# Binding a strand edge on the minor tail protein

This site on the minor tail protein poses a mixed chemical problem. An exposed strand edge offers backbone hydrogen bonds, aromatic side chains lie beside it, and the surrounding loops carry acidic groups. A binder has to meet all of these with one small folded surface.

The target sequence is: MSGGNDPPRKEEMTTIARTRTPEEIARNYEMHMGFLKDSVEELNELLGLTDAEHKATIGYIGNARMGRDGWDYSDCRWSVFLPHPGRVGKDDDVIGGWREGSFEGVMAARRDLKTLITGVKLAKQIG

The starting design, a 64-residue minibinder, is: GKYFKDDEPIRVRLTTEDPGRVLEVLRELDNVPGVRVERGEDPSTVHAIMTAKQFDEFFEKLAQ

A model of the two together, with the target as the first chain:
């Protein structure tokens, strides 16, 4: 029914020229995660936050469900947990939500975080 | 290389199916030495802060 595209599709799934190798993708993702970590540190420095419980940090967020072989965390994503400045009883605010390896997700989080950092810098200049 | 140093803090927020399940997750986290754990405002949510090394060990154990 799908017609004689099966063999080319299988090979195309593994070798499509528009995609990078798995190794290149992983290295690129790691590099962007490093840049994101630098931005998180910059935000914390701007706000004078050092305490692990209050400073911004990269974290893992999502649903935990009981599966066949124990707890299933496959719905979880990486996010930037924003600073928790005295919000008693409230869940954290987060930026982003990306699966392991999604450099587009990391780049979107980097953009949003840089916008926040710019706002903080502006506020500090005015204040 | 890896994107986290072993001693780097990682925050974890897990939401379960219901509040009863939250206790099971808390018990699993309490088995990891030195992990800071607290309940969220939502009774089905748990927050934890751990090192990247603890994070890898915790999630590797549960992936089996």
């Amino acid at each position: 029914m799908s017609g004689g595209n099966d063999p080319p599709r299988k090979e195309e799934m593994t070798t499509i020229a528009r995609t990078r190798t798995p190794e290149e993708i992983a290295r690129n993702y790691e590099m962007h995660m490093g840049f994101l970590k630098d931005s998180v540190e910059e935000l914390n420095e701007l706000l004078g936050l050092t305490d692990a419980e209050h400073k911004a940090t990269i974290g893992y967020i999502g649903n935990a469900r009981m599966g066949r072989d124990g707890w299933d965390y496959s719905d979880c994503r990486w996010s930037v947990f924003l600073p928790h400045p005295g919000r008693v009883g409230k869940d954290d605010d987060v930026i982003g939500g990306w699966r392991e390896g999604s450099f587009e997700g990391v780049m979107a989080a980097r953009r949003d975080l840089k916008t926040l950092i710019t706002g903080v810098k502006l506020a500090k200049q005015i204040g | 290389g890896k994107y986290f140093k072993d001693d780097e803090p990682i925050r974890v927020r897990l939401t379960t199916e219901d509040p009863g399940r939250v206790l099971e997750v808390l018990r699993e986290l309490d088995n990891v030495p030195g992990v800071r754990v607290e309940r969220g405002e939502d009774p089905s949510t748990v927050h934890a802060i751990m090192t990247a090394k603890q994070f890898d060990e915790f999630f590797e154990k549960l992936a089996q």

All structures and binding effects described here come from computation rather than measurement.

At the start, the binder's first strand pairs with the target from Y60 to A64. Its helices lie against target W71, Y73 and W78, and its N-terminal loop reaches the target helix bearing Y29 and K37. Each variant makes one or more swaps in the working design, the best design so far, and is compared with it.

## The first strand and its neighbors

The predicted effect of L14Q on binding is unfavorable. Leucine, in the binder's first strand, rests against target Y73, whereas glutamine lies against G62. Next door, binder T15 loses its backbone hydrogen bond to target A64, and binder T16 leaves target W71. A polar amide probably suits this spot less well than a compact hydrocarbon does.

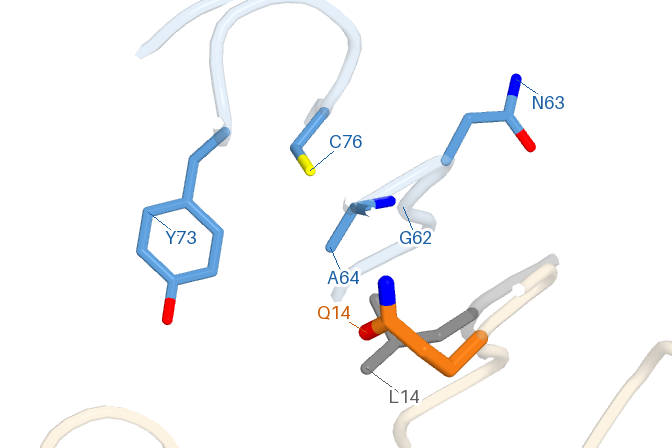
L14Q near target G62, A64 and Y73, with the old side chain in gray, the new one in orange and target residues in blue. Only one of the repeated predictions is pictured each time, with dashes for its possible hydrogen bonds; only those that persist from model to model count as bonds in the text.

As a partner for the target, R13P is predicted to be far worse than the working design. Binder R13 pairs its backbone with target Y60 and G62 and lays its side chain over I61 and F81. The proline cannot be placed reliably in the model. Proline has no backbone NH and fits poorly within a strand, so disrupted pairing is a likely cause.

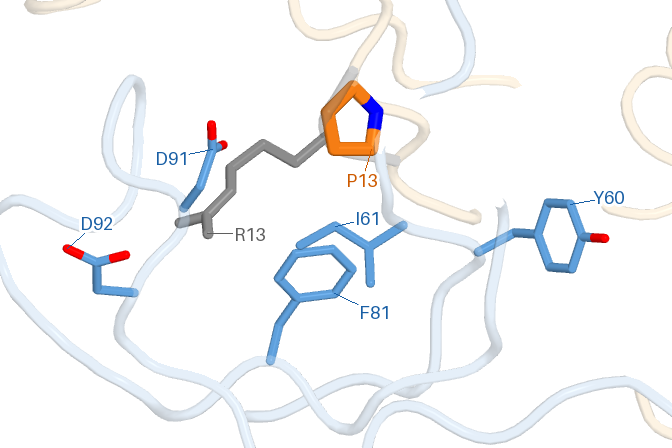
R13P with target Y60, I61, F81 and D92.

The T16K+F59R variant, modelled with the target, appears to be a much weaker binder. Lysine keeps threonine's contact with target W71. In the binder's second helix, F59 gives up packing against target Y60 and Y73, and the arginine forms a salt bridge with E100. The lost aromatic packing is a plausible cause, although neither swap is tested alone.

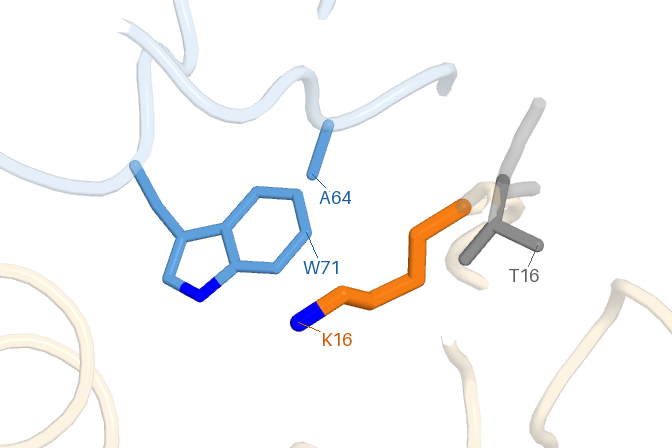
T16K beside target A64 and W71.

Put simply, E17G is expected to leave the binder sticking about as tightly as before. This loop glutamate only grazes target A64 and R65, and glycine makes no lasting contact, so there seems to be little to lose. Binder E28 gains contacts with target W71 and Y73 without clear benefit, and the starting sequence remains the working design.

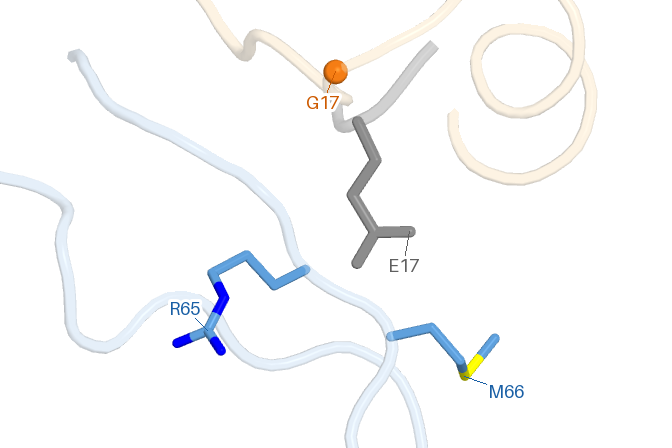
E17G near target R65 and M66.

## The second strand and the N terminus

R36K has essentially no computed effect on binding. From the binder's second strand, either side chain lies against target E53 and forms a salt bridge with it. The swap preserves both charge and contact, and is not kept.

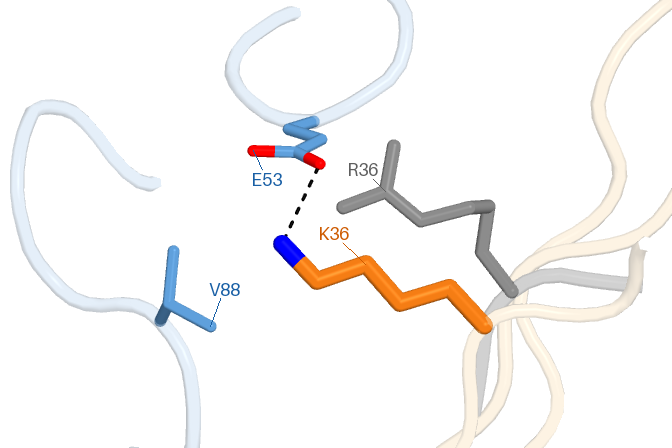
R36K with target E53 and V88.

The predicted interface of G1N is about as good as that of the working design. The binder's terminal glycine has no settled partner, and asparagine only brushes target W78. Binder Y3 gains contact with that ring while binder I10 loses it, and a new salt bridge from binder K2 to target E100 brings no net advantage.

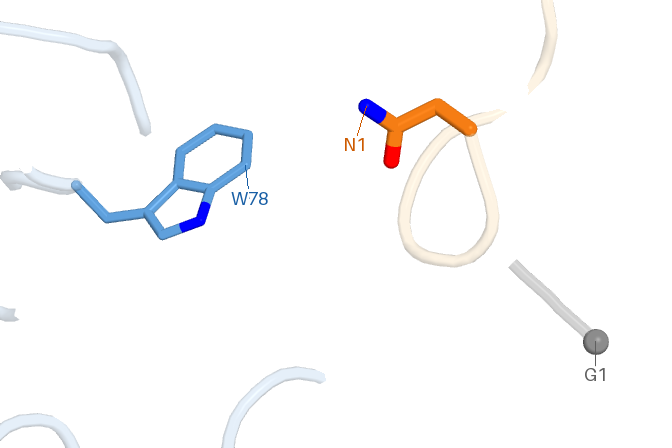
G1N beside target W78, with the old binder laid onto the new pose.

Modelled in the complex, the G1M variant looks like a stronger binder. Methionine settles against target W78, and binder R13 gains a salt bridge with target D92. The comparison with asparagine suggests that a longer, nonpolar side chain is better able to cover the indole ring. G1M enters the working design.

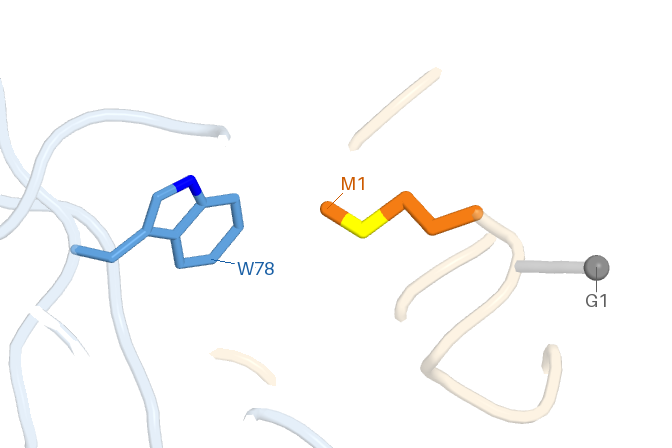
G1M beside target W78, with the old binder superimposed on the new pose.

## The outer loops and the third strand

In plain terms, G34S+H47E is predicted to make the binder hold on more tightly. The loop serine lightly touches target G86 and V88, where glycine had no stable contact. In the third strand, glutamate keeps histidine's contact with V88 but not with G89. Binder R13 also trades its salt bridge with target D92 for bridges to D91 and D93, which may suit this acidic loop better. Neither swap can be credited alone, and both are carried forward.

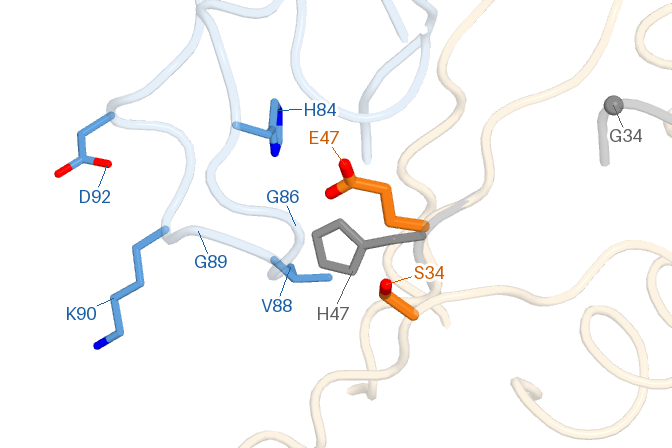
G34S+H47E near target G86, V88, G89 and D92.

The computed effect of V35P+P43G on binding is favorable. Neither loop position makes a lasting target contact before or after, so direct contacts do not explain the gain. Elsewhere, binder P9, P33 and E38 gain packing against target A52, E53 and V88, respectively. Proline restricts a backbone and glycine frees it, so the loops may settle differently. Both swaps join the working design.

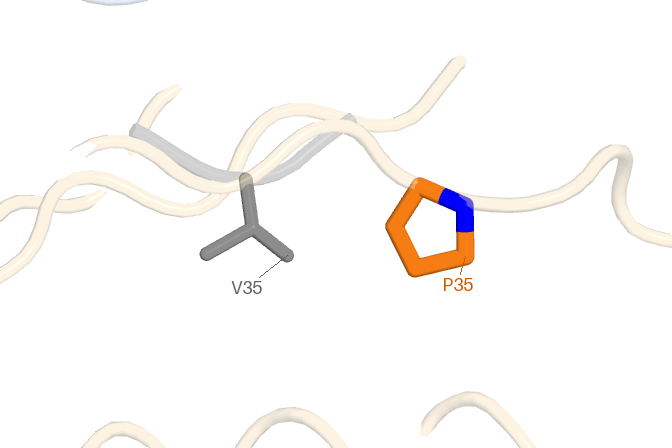
V35P, with the old binder laid onto the new pose and no target residue close enough to draw.

## The first strand and the loop leading into it

Against the target, I10Q+T16I is predicted to fare worse than the working design. Glutamine still touches target W78, but puts a polar group where isoleucine offered hydrocarbon. At binder position 16, a hydrogen bond to the backbone of target A64 gives way to packing against W71. Binder R11 also loses its backbone pairing with target I58. Either swap could be responsible.

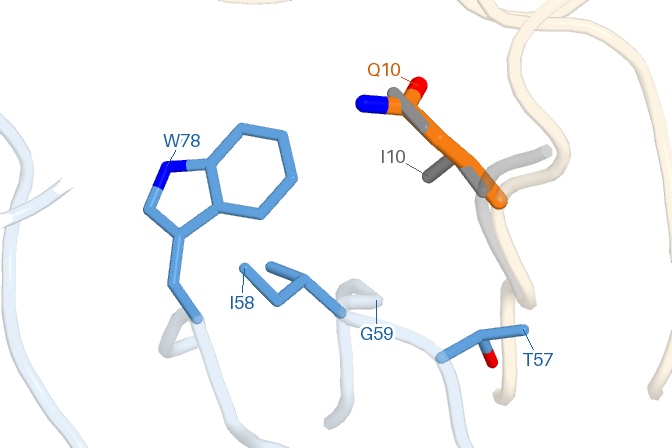
I10Q among target T57, I58, G59 and W78.

The Y3R+F4N variant is seemingly a weaker binder in the modelled complex. Binder Y3 lies against target Y29, E30 and E100, while binder F4 nestles among target M33, K37, I58 and W78. Neither replacement holds a steady contact. The loop probably needs nonpolar bulk to stay on this surface, though the share of each position is unresolved.

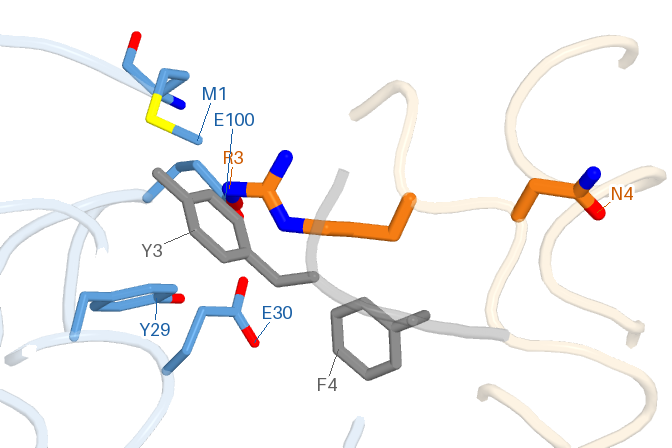
Y3R+F4N near target Y29, E30 and E100, with the old binder laid onto the new pose.

Simply put, P9L+E47R leaves the predicted grip about the same. Leucine keeps proline's contact with target A52 but loses T57. Arginine reaches target D92 for a salt bridge, where glutamate only skimmed F81. Meanwhile binder R13 loses its bridge to target D93, so gains and losses may cancel. The pair is not adopted.

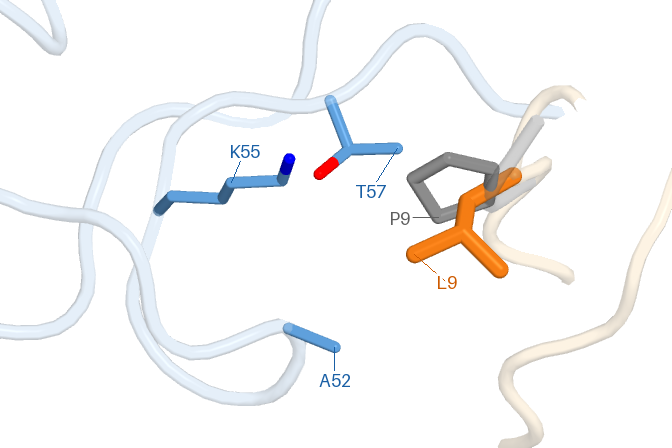
P9L beside target A52, K55 and T57.

For R13M+R21L, the predicted effect on binding is roughly neutral, and the working design stands. Methionine gives up the salt bridges to target D91 and D93, but retains backbone pairing with Y60 and G62 and packing against I61 and F81. In the first helix, leucine touches target W71 as arginine did. Set beside R13P, this suggests that backbone pairing and packing matter more than charge at position 13, although R21L could mask a cost.

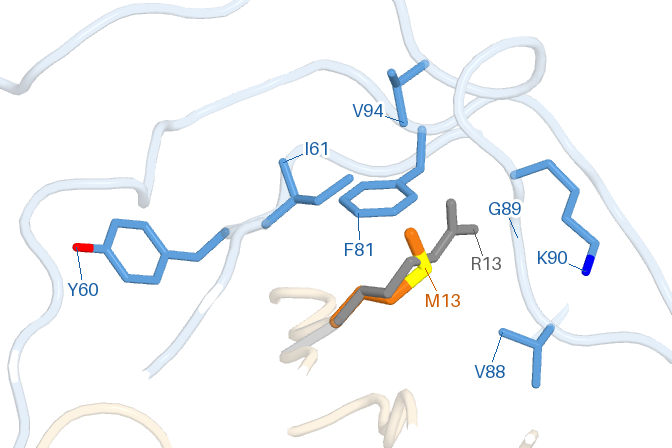
R13M with target Y60, I61, F81 and G89.

The computed interface of L14K+E38R is far poorer than that of the working design. Binder L14 now rests against target A64, and lysine replaces that contact with a hydrogen bond to the backbone of G62. Nearby, binder R11 loses its pairing with target I58, and binder R13 loses target I61 and D91. Position 38 touches target V88 either way. A charge at position 14 may unsettle the strand, but E38R could also contribute.

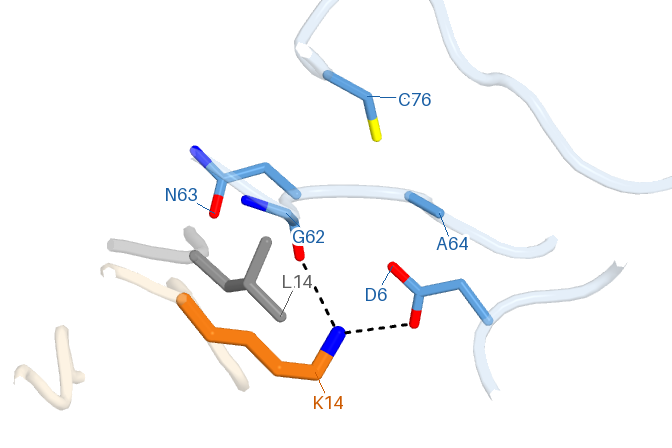
L14K near target G62, N63, A64 and C76.

## Side chains across the sheet and the N-terminal loop

Modelled with the target, the E38I variant seems no different as a binder and is not kept. Both side chains lean on target V88 from the second strand. That contact apparently has no need of glutamate's charge.

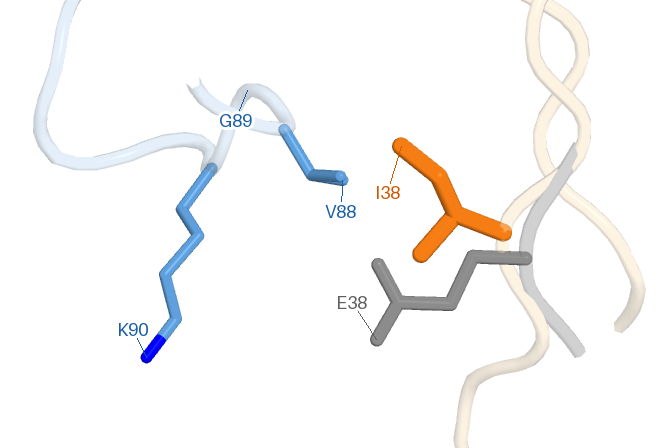
E38I beside target V88, G89 and K90.

In short, Y3L is expected to stick to the target much as the working design does. Leucine loses the contact with target E100 but keeps Y29, E30 and the backbone hydrogen bond to K37. An aromatic ring therefore seems optional at binder position 3 when another nonpolar group covers the helix. Tyrosine stays in the working design.

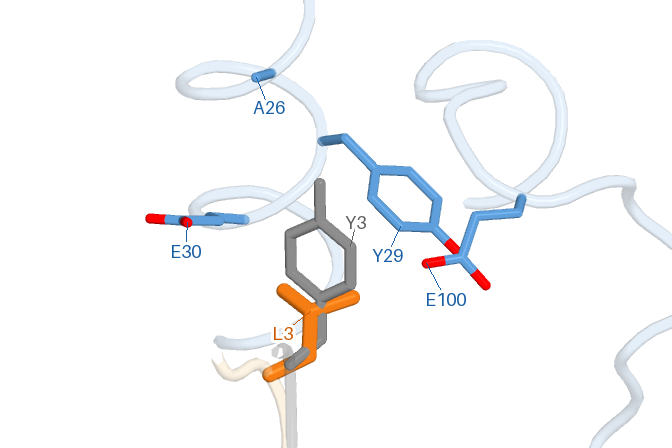
Y3L with target A26, Y29, E30 and E100.

The predicted effect of L14Y on binding is strongly unfavorable. Tyrosine touches target G62 as well as A64, but its neighbors lose contacts: binder R13 leaves target I61 and D91, and binder T15 leaves target N63. The ring may be too bulky to let the strand lie properly. Together with the glutamine and lysine variants, this suggests that position 14 needs both moderate size and nonpolar character.

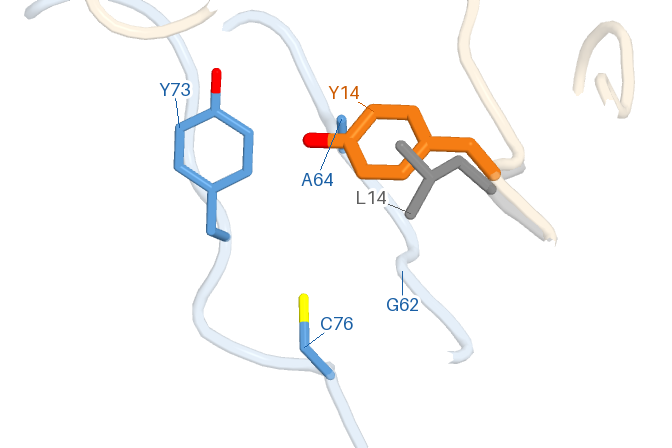
L14Y among target G62, A64, Y73 and C76.

Against the target, R36I is predicted to be about equal to the working design, and it is not adopted. Binder R36 now donates a hydrogen bond to the backbone of target G86, whereas isoleucine rests against V88. Binder R13 also loses its bridge to target D91. As with R36K, position 36 appears tolerant.

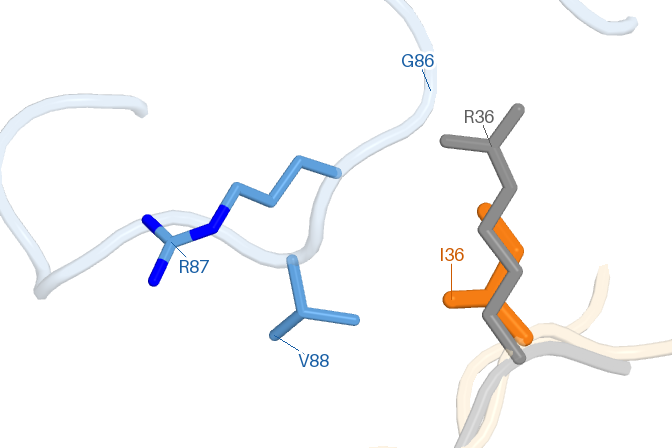
R36I near target G86, R87 and V88.

## The whole interface

The best design overall carries G1M+G34S+V35P+P43G+H47E. It is predicted to bind far better than the starting design, and its interface is modelled with confidence.

Its sequence is: MKYFKDDEPIRVRLTTEDPGRVLEVLRELDNVPSPRVERGEDGSTVEAIMTAKQFDEFFEKLAQ

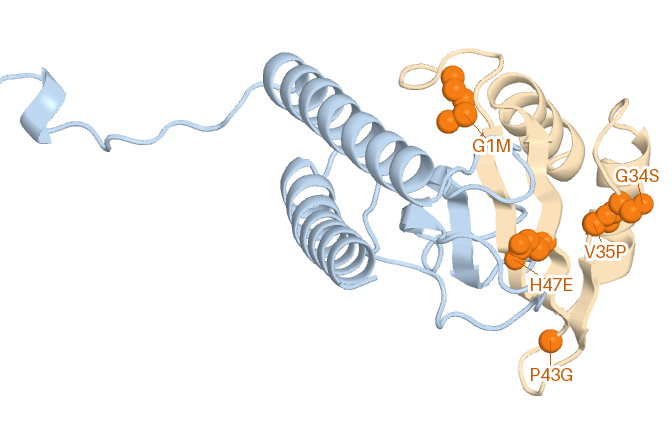
The final complex, with the target in pale blue, the binder in pale orange and the side chains that differ from the start as orange spheres.

The predictions favor a binder whose first strand pairs with target I58, Y60, G62 and A64 through the backbones of binder positions 11, 13 and 15. Position 13 suits a long side chain, such as arginine or methionine, that covers target I61 and F81. Position 14 does best with leucine among the residues tried.

Around that strand, they favor nonpolar cover for the target's rings: binder M1, F4 and I10 against target W78, tyrosine or leucine at position 3 against target Y29, and binder F55 and F59 around target Y60. The evidence for F4, I10 and F59 comes from paired swaps, and that for F55 from contacts alone. Binder positions 36 and 38 accept either charged or nonpolar side chains, while S34 with E47, and P35 with G43, are favored as pairs.

The predictions argue against proline at position 13, against polar, charged or large aromatic side chains at position 14, and against trading the binder's nonpolar contacts on the aromatic patch for polar ones.